# Fitting a minibinder to a bacterial S4 domain protein

The surface this binder covers is made of a short helix, the loops on either side of it, and a neighbouring stretch of strand and turn. It mixes hydrophobic side chains with a few charged ones, and several glycines leave its backbone open to contact. It belongs to the target, a bacterial RNA-binding S4 domain-containing protein.

Target sequence: MSCCPSSPSEGSGGRRVEPVPVRGPYILLGEFLKRVGAVPTGGQAKRIIQAGMVRVNGEVETRRGRKLRPGDVVAIEGGGSWRVAGQGDA

The binder has 88 residues and meets the target with its second and third helices.

Starting binder sequence: SRRRALRGLRLLERLAREIKKDASPRAKQIIDVFLAGYEEYLGMKEDDLRRVIRSHLRFLRNFMEEFPLSERTRRIYRRFVRRIERLL

Backbone model:
Amino acid sequence: MSCCPSSPSEGSGGRRVEPVPVRGPYILLGEFLKRVGAVPTGGQAKRIIQAGMVRVNGEVETRRGRKLRPGDVVAIEGGGSWRVAGQGDA
Amino acid sequence: SRRRALRGLRLLERLAREIKKDASPRAKQIIDVFLAGYEEYLGMKEDDLRRVIRSHLRFLRNFMEEFPLSERTRRIYRRFVRRIERLL
Repeated sequence: MSCCPSSPSEGSGGRRVEPVPVRGPYILLGEFLKRVGAVPTGGQAKRIIQAGMVRVNGEVETRRGRKLRPGDVVAIEGGGSWRVAGQGDA
Repeated sequence: SRRRALRGLRLLERLAREIKKDASPRAKQIIDVFLAGYEEYLGMKEDDLRRVIRSHLRFLRNFMEEFPLSERTRRIYRRFVRRIERLL
């Protein structure tokens, strides 16, 4: 099939869901957003989460302390998407 | 310089206001939340300001693709982004 827009990509090329390795069994949502660079500060993480702009596995999450585990997908309305990955993906 | 980064941040805020003029109610709300930290950012050091600006530009790039906005607004966006990037 010749129409593969992602053909000659390095590092996935996908701008949809980026895998993000985490060290422990989970990472808190607010911390995760800072780590991936989606927000520049913890205050901004809190603001977008509490405004309902963040979805975890397709559902709105308003708790900055939501535990994220490998396989969870985080998306920001108007922003990017990321997947929590196990240690070693880096 | 810090002065250039501050100018970049100011341009970013102006760009956000221009985009809001064309945005749906939900898109306006998202931009407002996105920019809520502006006063806090004004006090940051140069490296932190540049990081904030790059973070916001990345967000706006995705935002412009996700929401329906006029071609006029997209031209304004592209012009402002070029100006901001020259200051980084």

All structures here are computed, and each change in binding is a prediction rather than a measurement. Every candidate is made from, and compared with, the parent sequence, meaning the best design so far. Mutations are always in the binder.

## 1. Asn62 to His

Changing Asn62 to His in helix 3 leaves predicted binding essentially unchanged. Both side chains rest against the target's Gly79, so the ring appears to add nothing that the amide does not already supply. The starting design remains the parent sequence.

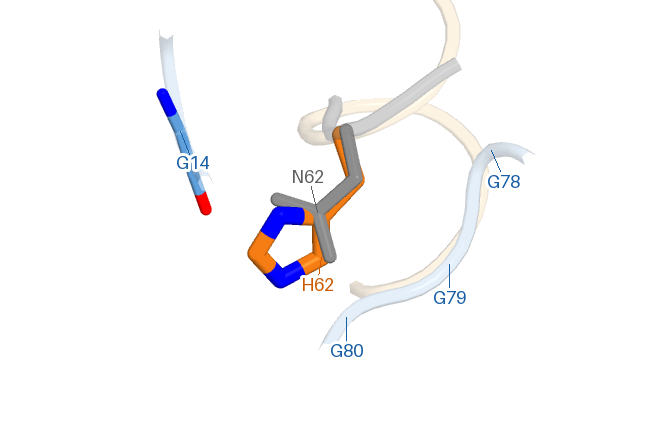
Asn62 to His near target Gly78, Gly79 and Gly80, with the old side chain gray, the new one orange and target residues blue. Dashes in these pictures mark polar contacts in a single prediction; the description keeps to bonds found in a majority of the models.

## 2. Gln29 to Arg and Ser55 to Ile

Together, Gln29 to Arg in helix 2 and Ser55 to Ile in helix 3 are predicted to strengthen binding. Ser55 hydrogen-bonds to the backbone of target Gly37. Isoleucine cannot, but it lies against target Gly37, Val39 and Pro40, while the binder's Arg58 takes over bonding to Gly37.

Arg29 only grazes target Ala51, where glutamine had no lasting contact. Hydrophobic packing at position 55 is therefore the likelier cause, though this candidate does not separate the two. Both mutations are carried forward.

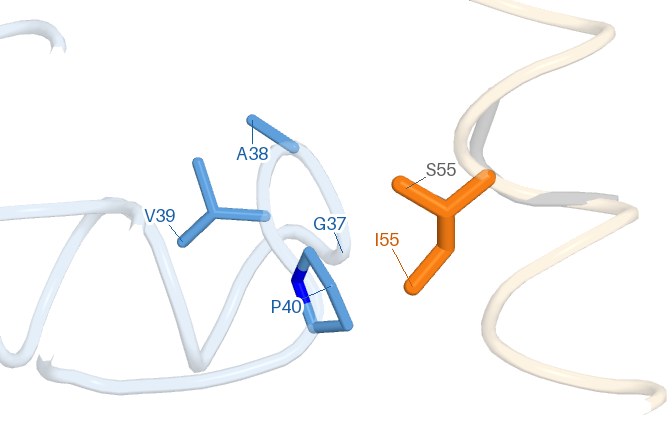
Ser55 to Ile beside target Gly37, Ala38, Val39 and Pro40.

## 3. Phe59 to Tyr

With Phe59 to Tyr in helix 3, the modelled interaction gets stronger. Phenylalanine leans on target Met53, whereas tyrosine lies along Ile76, Gly78 and Gly79 and hydrogen-bonds to the backbone of Glu77. A flat ring with a polar tip plausibly suits this exposed stretch of target backbone, although several helix 2 contacts also shift. Tyr59 joins the parent sequence.

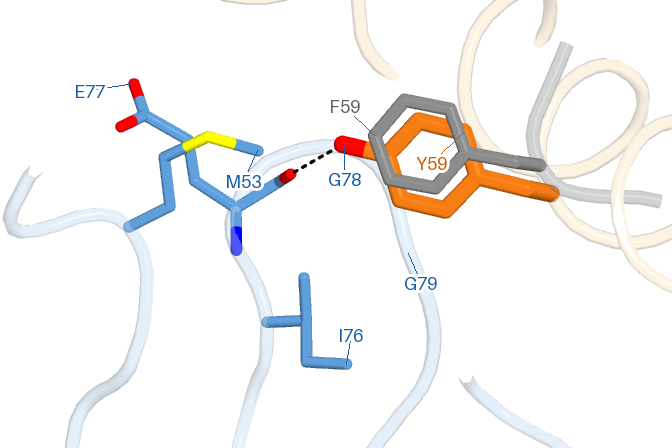
Phe59 to Tyr among target Met53 and Ile76 through Gly79.

## 4. Val33 to Trp and Glu66 to Asn

Pairing Val33 to Trp in helix 2 with Glu66 to Asn in helix 3 gives a large predicted loss. Valine sits against target Arg47, Ile48 and Met53. Tryptophan leaves Arg47 and spreads onto Val39 and Gln44, and the binder's Glu40 loses its hold on target Thr41. Meanwhile, the shorter Asn66 gives up a hydrogen bond to the backbone of target Gly78. Excess bulk, insufficient reach or both could be responsible, and neither mutation is kept.

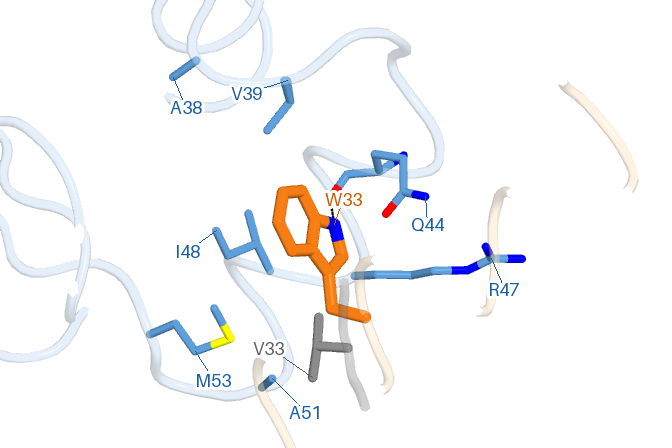
Val33 to Trp with target Val39, Gln44, Arg47, Ile48 and Met53.

## 5. Ile30 to Phe

Ile30 to Phe, in helix 2, is predicted to be harmful. The ring touches the same target residues, Met53 and Glu77, but the binder's Tyr59, Phe63 and Glu66 lose their hydrogen bonds to the backbone of target Glu77 and Gly78. The larger side chain may disturb that network, and new bonds elsewhere apparently do not compensate. Ile30 stays.

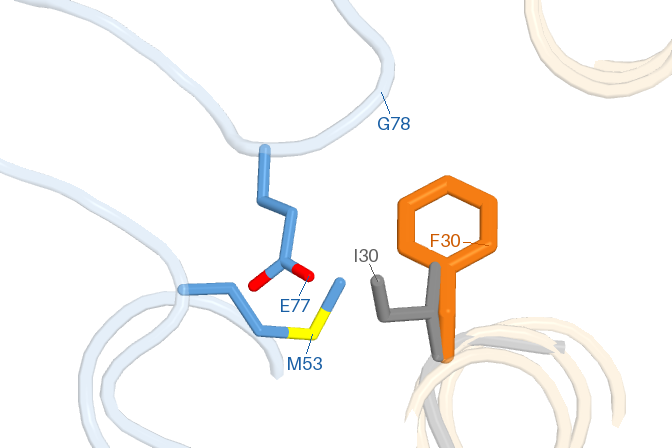
Ile30 to Phe next to target Met53, Glu77 and Gly78.

## 6. Arg58 to Glu

Reversing a charge in helix 3 with Arg58 to Glu is predicted to be harmless, though no improvement. Arginine's hydrogen bond to the backbone of target Gly37 disappears, and glutamate finds no stable partner. Elsewhere, the binder's Phe34 gains contact with target Ile48 and Met53. Either the bond is worth little or this packing offsets it. The parent sequence keeps Arg58.

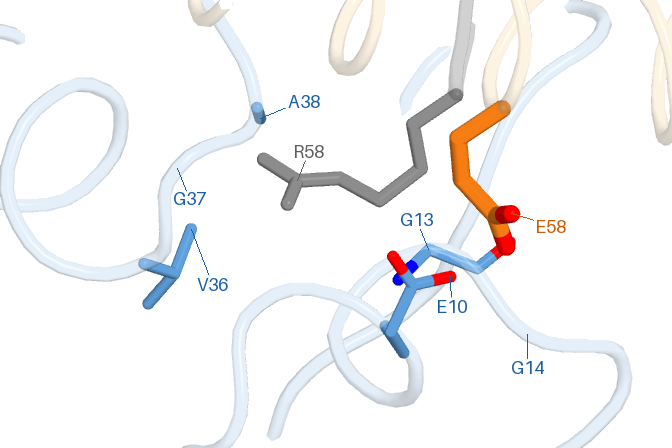
Arg58 to Glu near target Val36, Gly37 and Ala38.

## 7. Ile30 to Val

Trimming Ile30 to Val reduces predicted binding. One carbon smaller, valine still meets target Glu77 but no longer reaches Met53, and the binder's Glu40 lets go of target Thr41. Taken with the phenylalanine result, this suggests that position 30 needs enough length to reach the methionine without the bulk of a ring. The mutation is dropped.

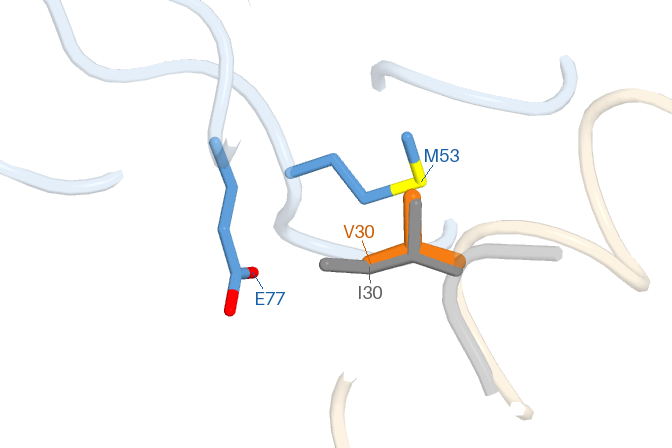
Ile30 to Val facing target Met53 and Glu77.

## 8. Asn62 to Asp

Asn62 to Asp makes no appreciable difference to predicted binding. Aspartate has nearly the same shape as asparagine and keeps the contact with target Gly79, so this spot seems indifferent to a negative charge. Asn62 is retained.

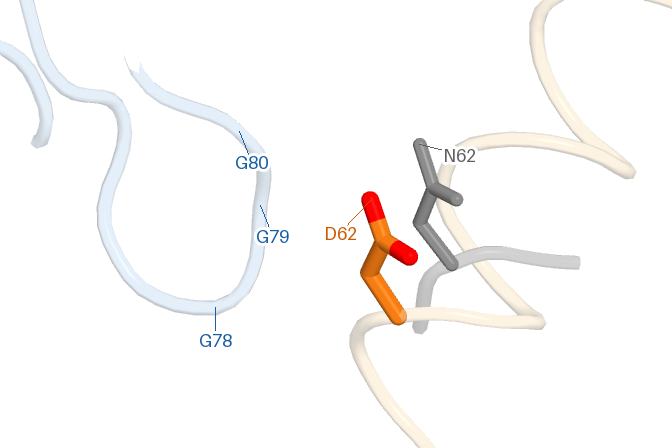
Asn62 to Asp alongside target Gly78, Gly79 and Gly80.

## 9. Ile55 to Ala

Cutting Ile55 to Ala is predicted to weaken binding greatly. Alanine still touches target Pro40 but falls short of Gly37 and Val39. Because this mutation comes alone, it isolates the importance of the isoleucine side chain and supports the idea that covering this loop drives the predicted gain in candidate 2. Ile55 remains.

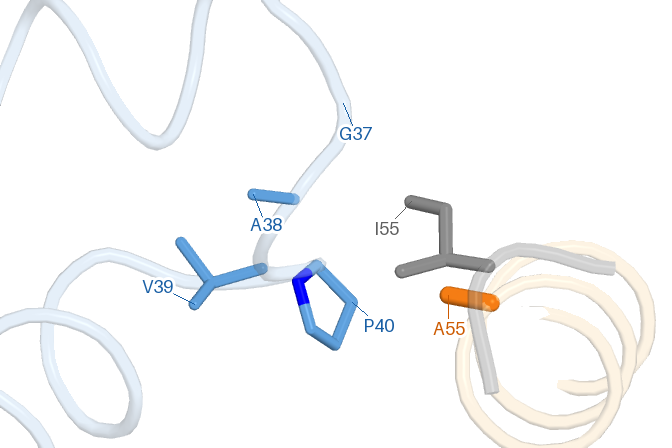
Ile55 to Ala at the target loop from Gly37 to Pro40.

## 10. Ile55 to Glu, Asn62 to Thr and Phe67 to Asn

This candidate combines Ile55 to Glu, Asn62 to Thr and Phe67 to Asn, and predicted binding is sharply reduced. The binder cannot be placed reliably on the target, so the new contacts cannot be read.

In the parent sequence, Ile55 covers the target loop around Val39, Asn62 meets target Gly79, and Phe67, in the loop after helix 3, brushes target Glu77 and Gly78. Putting a charge on the hydrophobic patch under position 55 is a reasonable suspect, but the other mutations may contribute. All are discarded.

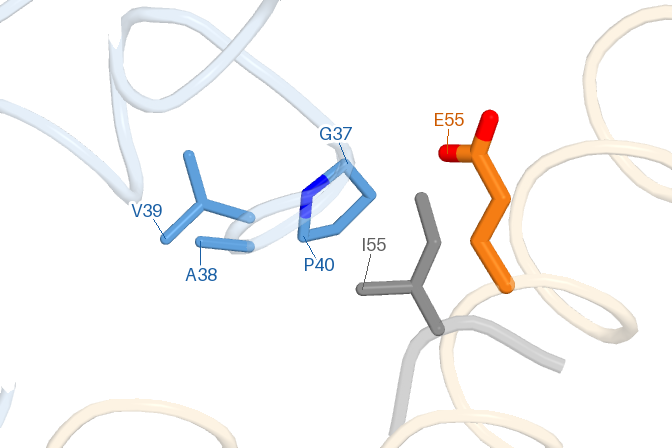
Ile55 to Glu with target Gly37, Ala38, Val39 and Pro40.

## 11. Arg17 to Lys, Phe34 to Tyr and His56 to Phe

The modelled interaction holds about steady under Arg17 to Lys, Phe34 to Tyr and His56 to Phe. Position 17, in helix 1, has no persistent target contact with either side chain. Both rings at position 34, in helix 2, just skim target Gln44, and both at position 56, in helix 3, rest on target Pro40. A hydrogen bond to target Gln44 is lost from binder Val33 and gained from Tyr41, perhaps an even trade. None of these mutations is adopted here.

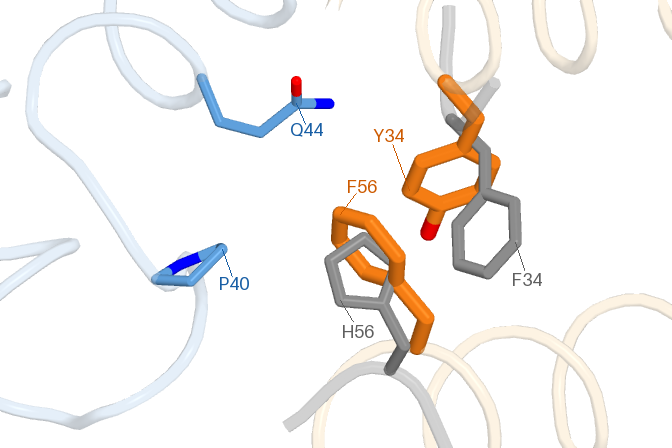
Phe34 to Tyr and His56 to Phe around target Pro40 and Gln44.

## 12. Asn62 to Tyr and Phe67 to Asn

A predicted loss follows from Asn62 to Tyr with Phe67 to Asn. Tyr62 extends its contact from target Gly79 to Gly80, but Asn67 lacks phenylalanine's light touch on target Glu77 and Gly78. The binder's Glu66 also loses its hydrogen bond to the Gly78 backbone. This end of the interface may be loosening, through either mutation, and the parent sequence stands.

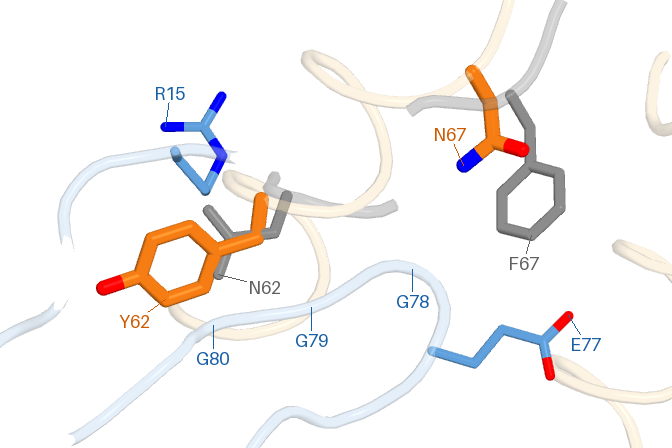
Asn62 to Tyr and Phe67 to Asn by target Glu77 through Gly80.

## 13. Glu66 to Gln

Glu66 to Gln is predicted to be helpful. Glutamate hydrogen-bonds to the backbone of target Gly78, while glutamine bonds to both Gly78 and Gly79 and nestles against Gly78. The binder's Phe34 also picks up target Met53.

An amide keeps glutamate's reach but can donate hydrogen bonds as well as accept them, which probably suits exposed backbone. It also removes a negative charge that sits close to target Glu77 in the starting design. Gln66 is carried forward.

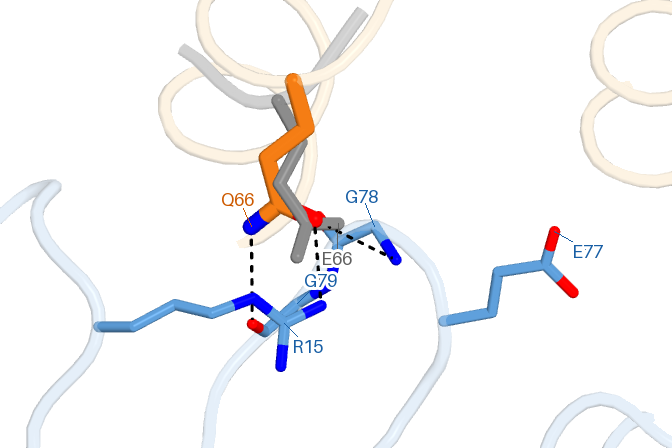
Glu66 to Gln beside target Glu77, Gly78 and Gly79.

## 14. Phe34 to Tyr, Asn62 to Ser and Leu69 to Phe

With Phe34 to Tyr, Asn62 to Ser and Leu69 to Phe, predicted binding is improved. Where Phe34 meets only target Met53, Tyr34 also covers Gln44 and Ile48. Ser62 keeps the contact with target Gly79 and adds a hydrogen bond to the Gly78 backbone, and the binder's Tyr41 gains one to target Gln44. Position 69, in a loop, has no settled contact before or after.

Tyr34 brought no evident benefit as part of candidate 11, which makes Ser62 an appealing explanation, but the backgrounds differ and no mutation is isolated. All three enter the parent sequence.

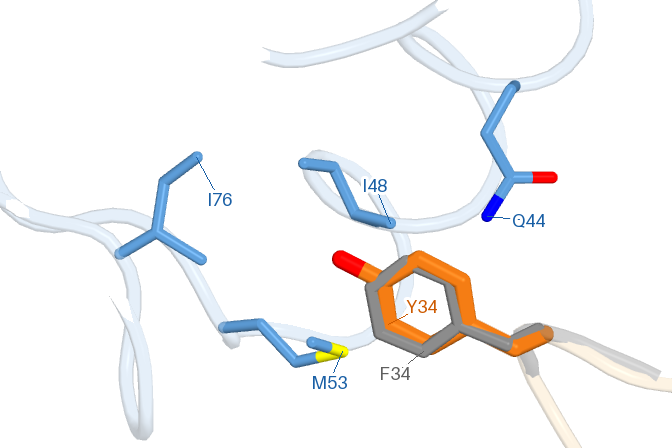
Phe34 to Tyr among target Gln44, Ile48, Met53 and Ile76.

## 15. Phe63 to Tyr

After Phe63 to Tyr in helix 3, the modelled interaction gets weaker. The backbone-to-backbone hydrogen bond with target Gly78 survives, and tyrosine adds packing there. However, binder Val33 parts from target Ala51, Tyr41 loses its bond to target Gln44, and Ser62 slips off target Gly79. Accommodating the hydroxyl may shift the binder at the expense of these contacts. Phe63 is kept.

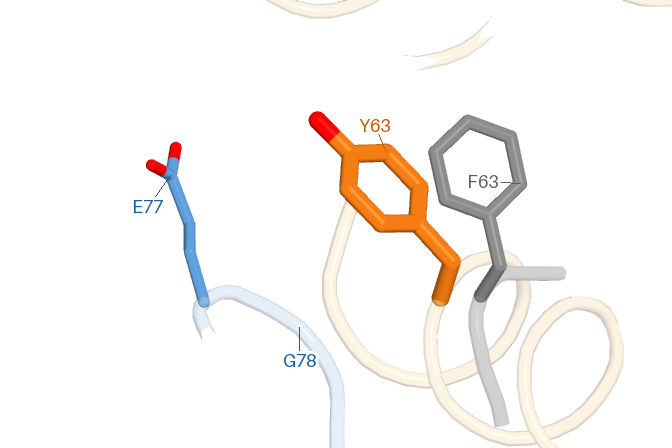
Phe63 to Tyr next to target Glu77 and Gly78.

## 16. Val52 to Ile

Val52 to Ile, in helix 3, is predicted to be neutral. Either residue sits on target Pro40, and the extra carbon finds no new partner. The parent sequence keeps valine.

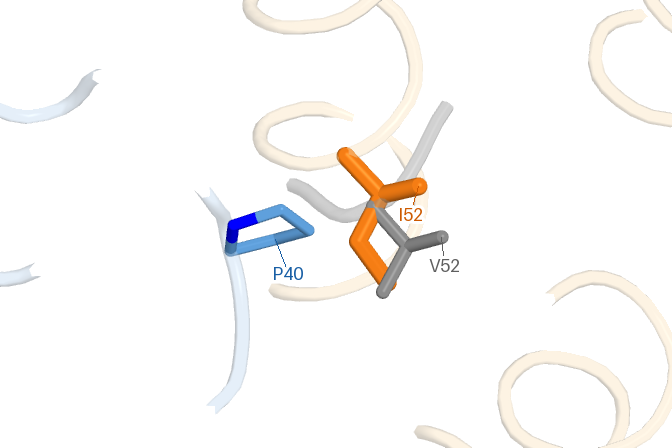
Val52 to Ile beside target Pro40.

## 17. Ile55 to Phe and Glu65 to Gln

Ile55 to Phe and Glu65 to Gln, both in helix 3, are predicted to weaken binding substantially. The ring still meets target Val39 and Pro40 but trades Gly37 for Ala38. Binder His56 loses contact with target Pro40, as does Ser62 with target Gly79. Position 65 makes no sustained contact in either form, so a poorly fitting ring is the more likely cause, though it is not tested alone. Neither mutation is kept.

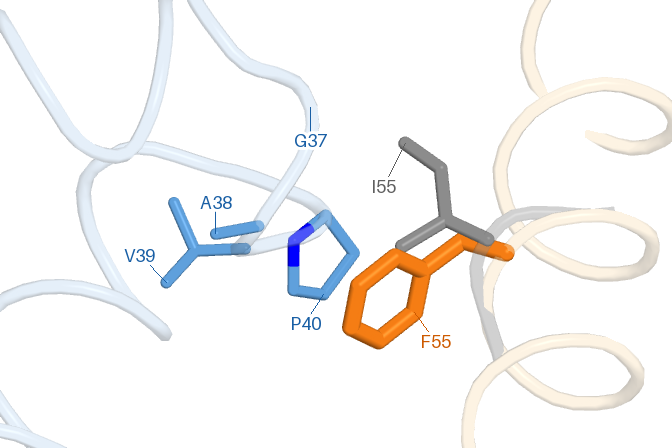
Ile55 to Phe at target Gly37, Ala38, Val39 and Pro40.

## What this target wants from a binder

The best design is candidate 14, with a confidently modelled interface and predicted binding far stronger than at the start. It carries Gln29 to Arg, Phe34 to Tyr, Ser55 to Ile, Phe59 to Tyr, Asn62 to Ser, Glu66 to Gln and Leu69 to Phe.

Final binder sequence: SRRRALRGLRLLERLAREIKKDASPRAKRIIDVYLAGYEEYLGMKEDDLRRVIRIHLRYLRSFMEQFPFSERTRRIYRRFVRRIERLL

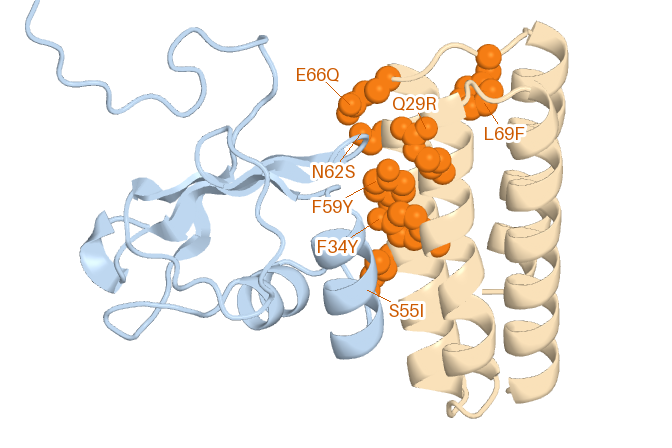
The whole final complex, with the target pale blue, the binder pale orange and side chains that differ from the start as orange spheres.

The predictions favor medium-sized, branched side chains on the target's hydrophobic patches: binder Ile55 over Gly37, Val39 and Pro40, Ile30 against Met53, and probably Val33 against Ile48 and Met53. Around these, binder Tyr34 adds packing, while Arg26 and Glu40 form salt bridges with target Glu77 and Arg47, respectively, though no mutation tests those bridges.

Along the target backbone from Glu77 to Gly79, they favor neutral hydrogen-bonding side chains: binder Tyr59, Gln66 and, less certainly, Ser62. Binder positions 52, 58 and 62 tolerate the single substitutions tried.

The changes to avoid, by these predictions, are shrinking binder position 30 or 55, putting phenylalanine at 30 and adding a hydroxyl to Phe63. Glutamate or phenylalanine at 55, tryptophan at 33 and asparagine at 66 or 67 also look unfavorable, although that evidence comes only from combined mutations.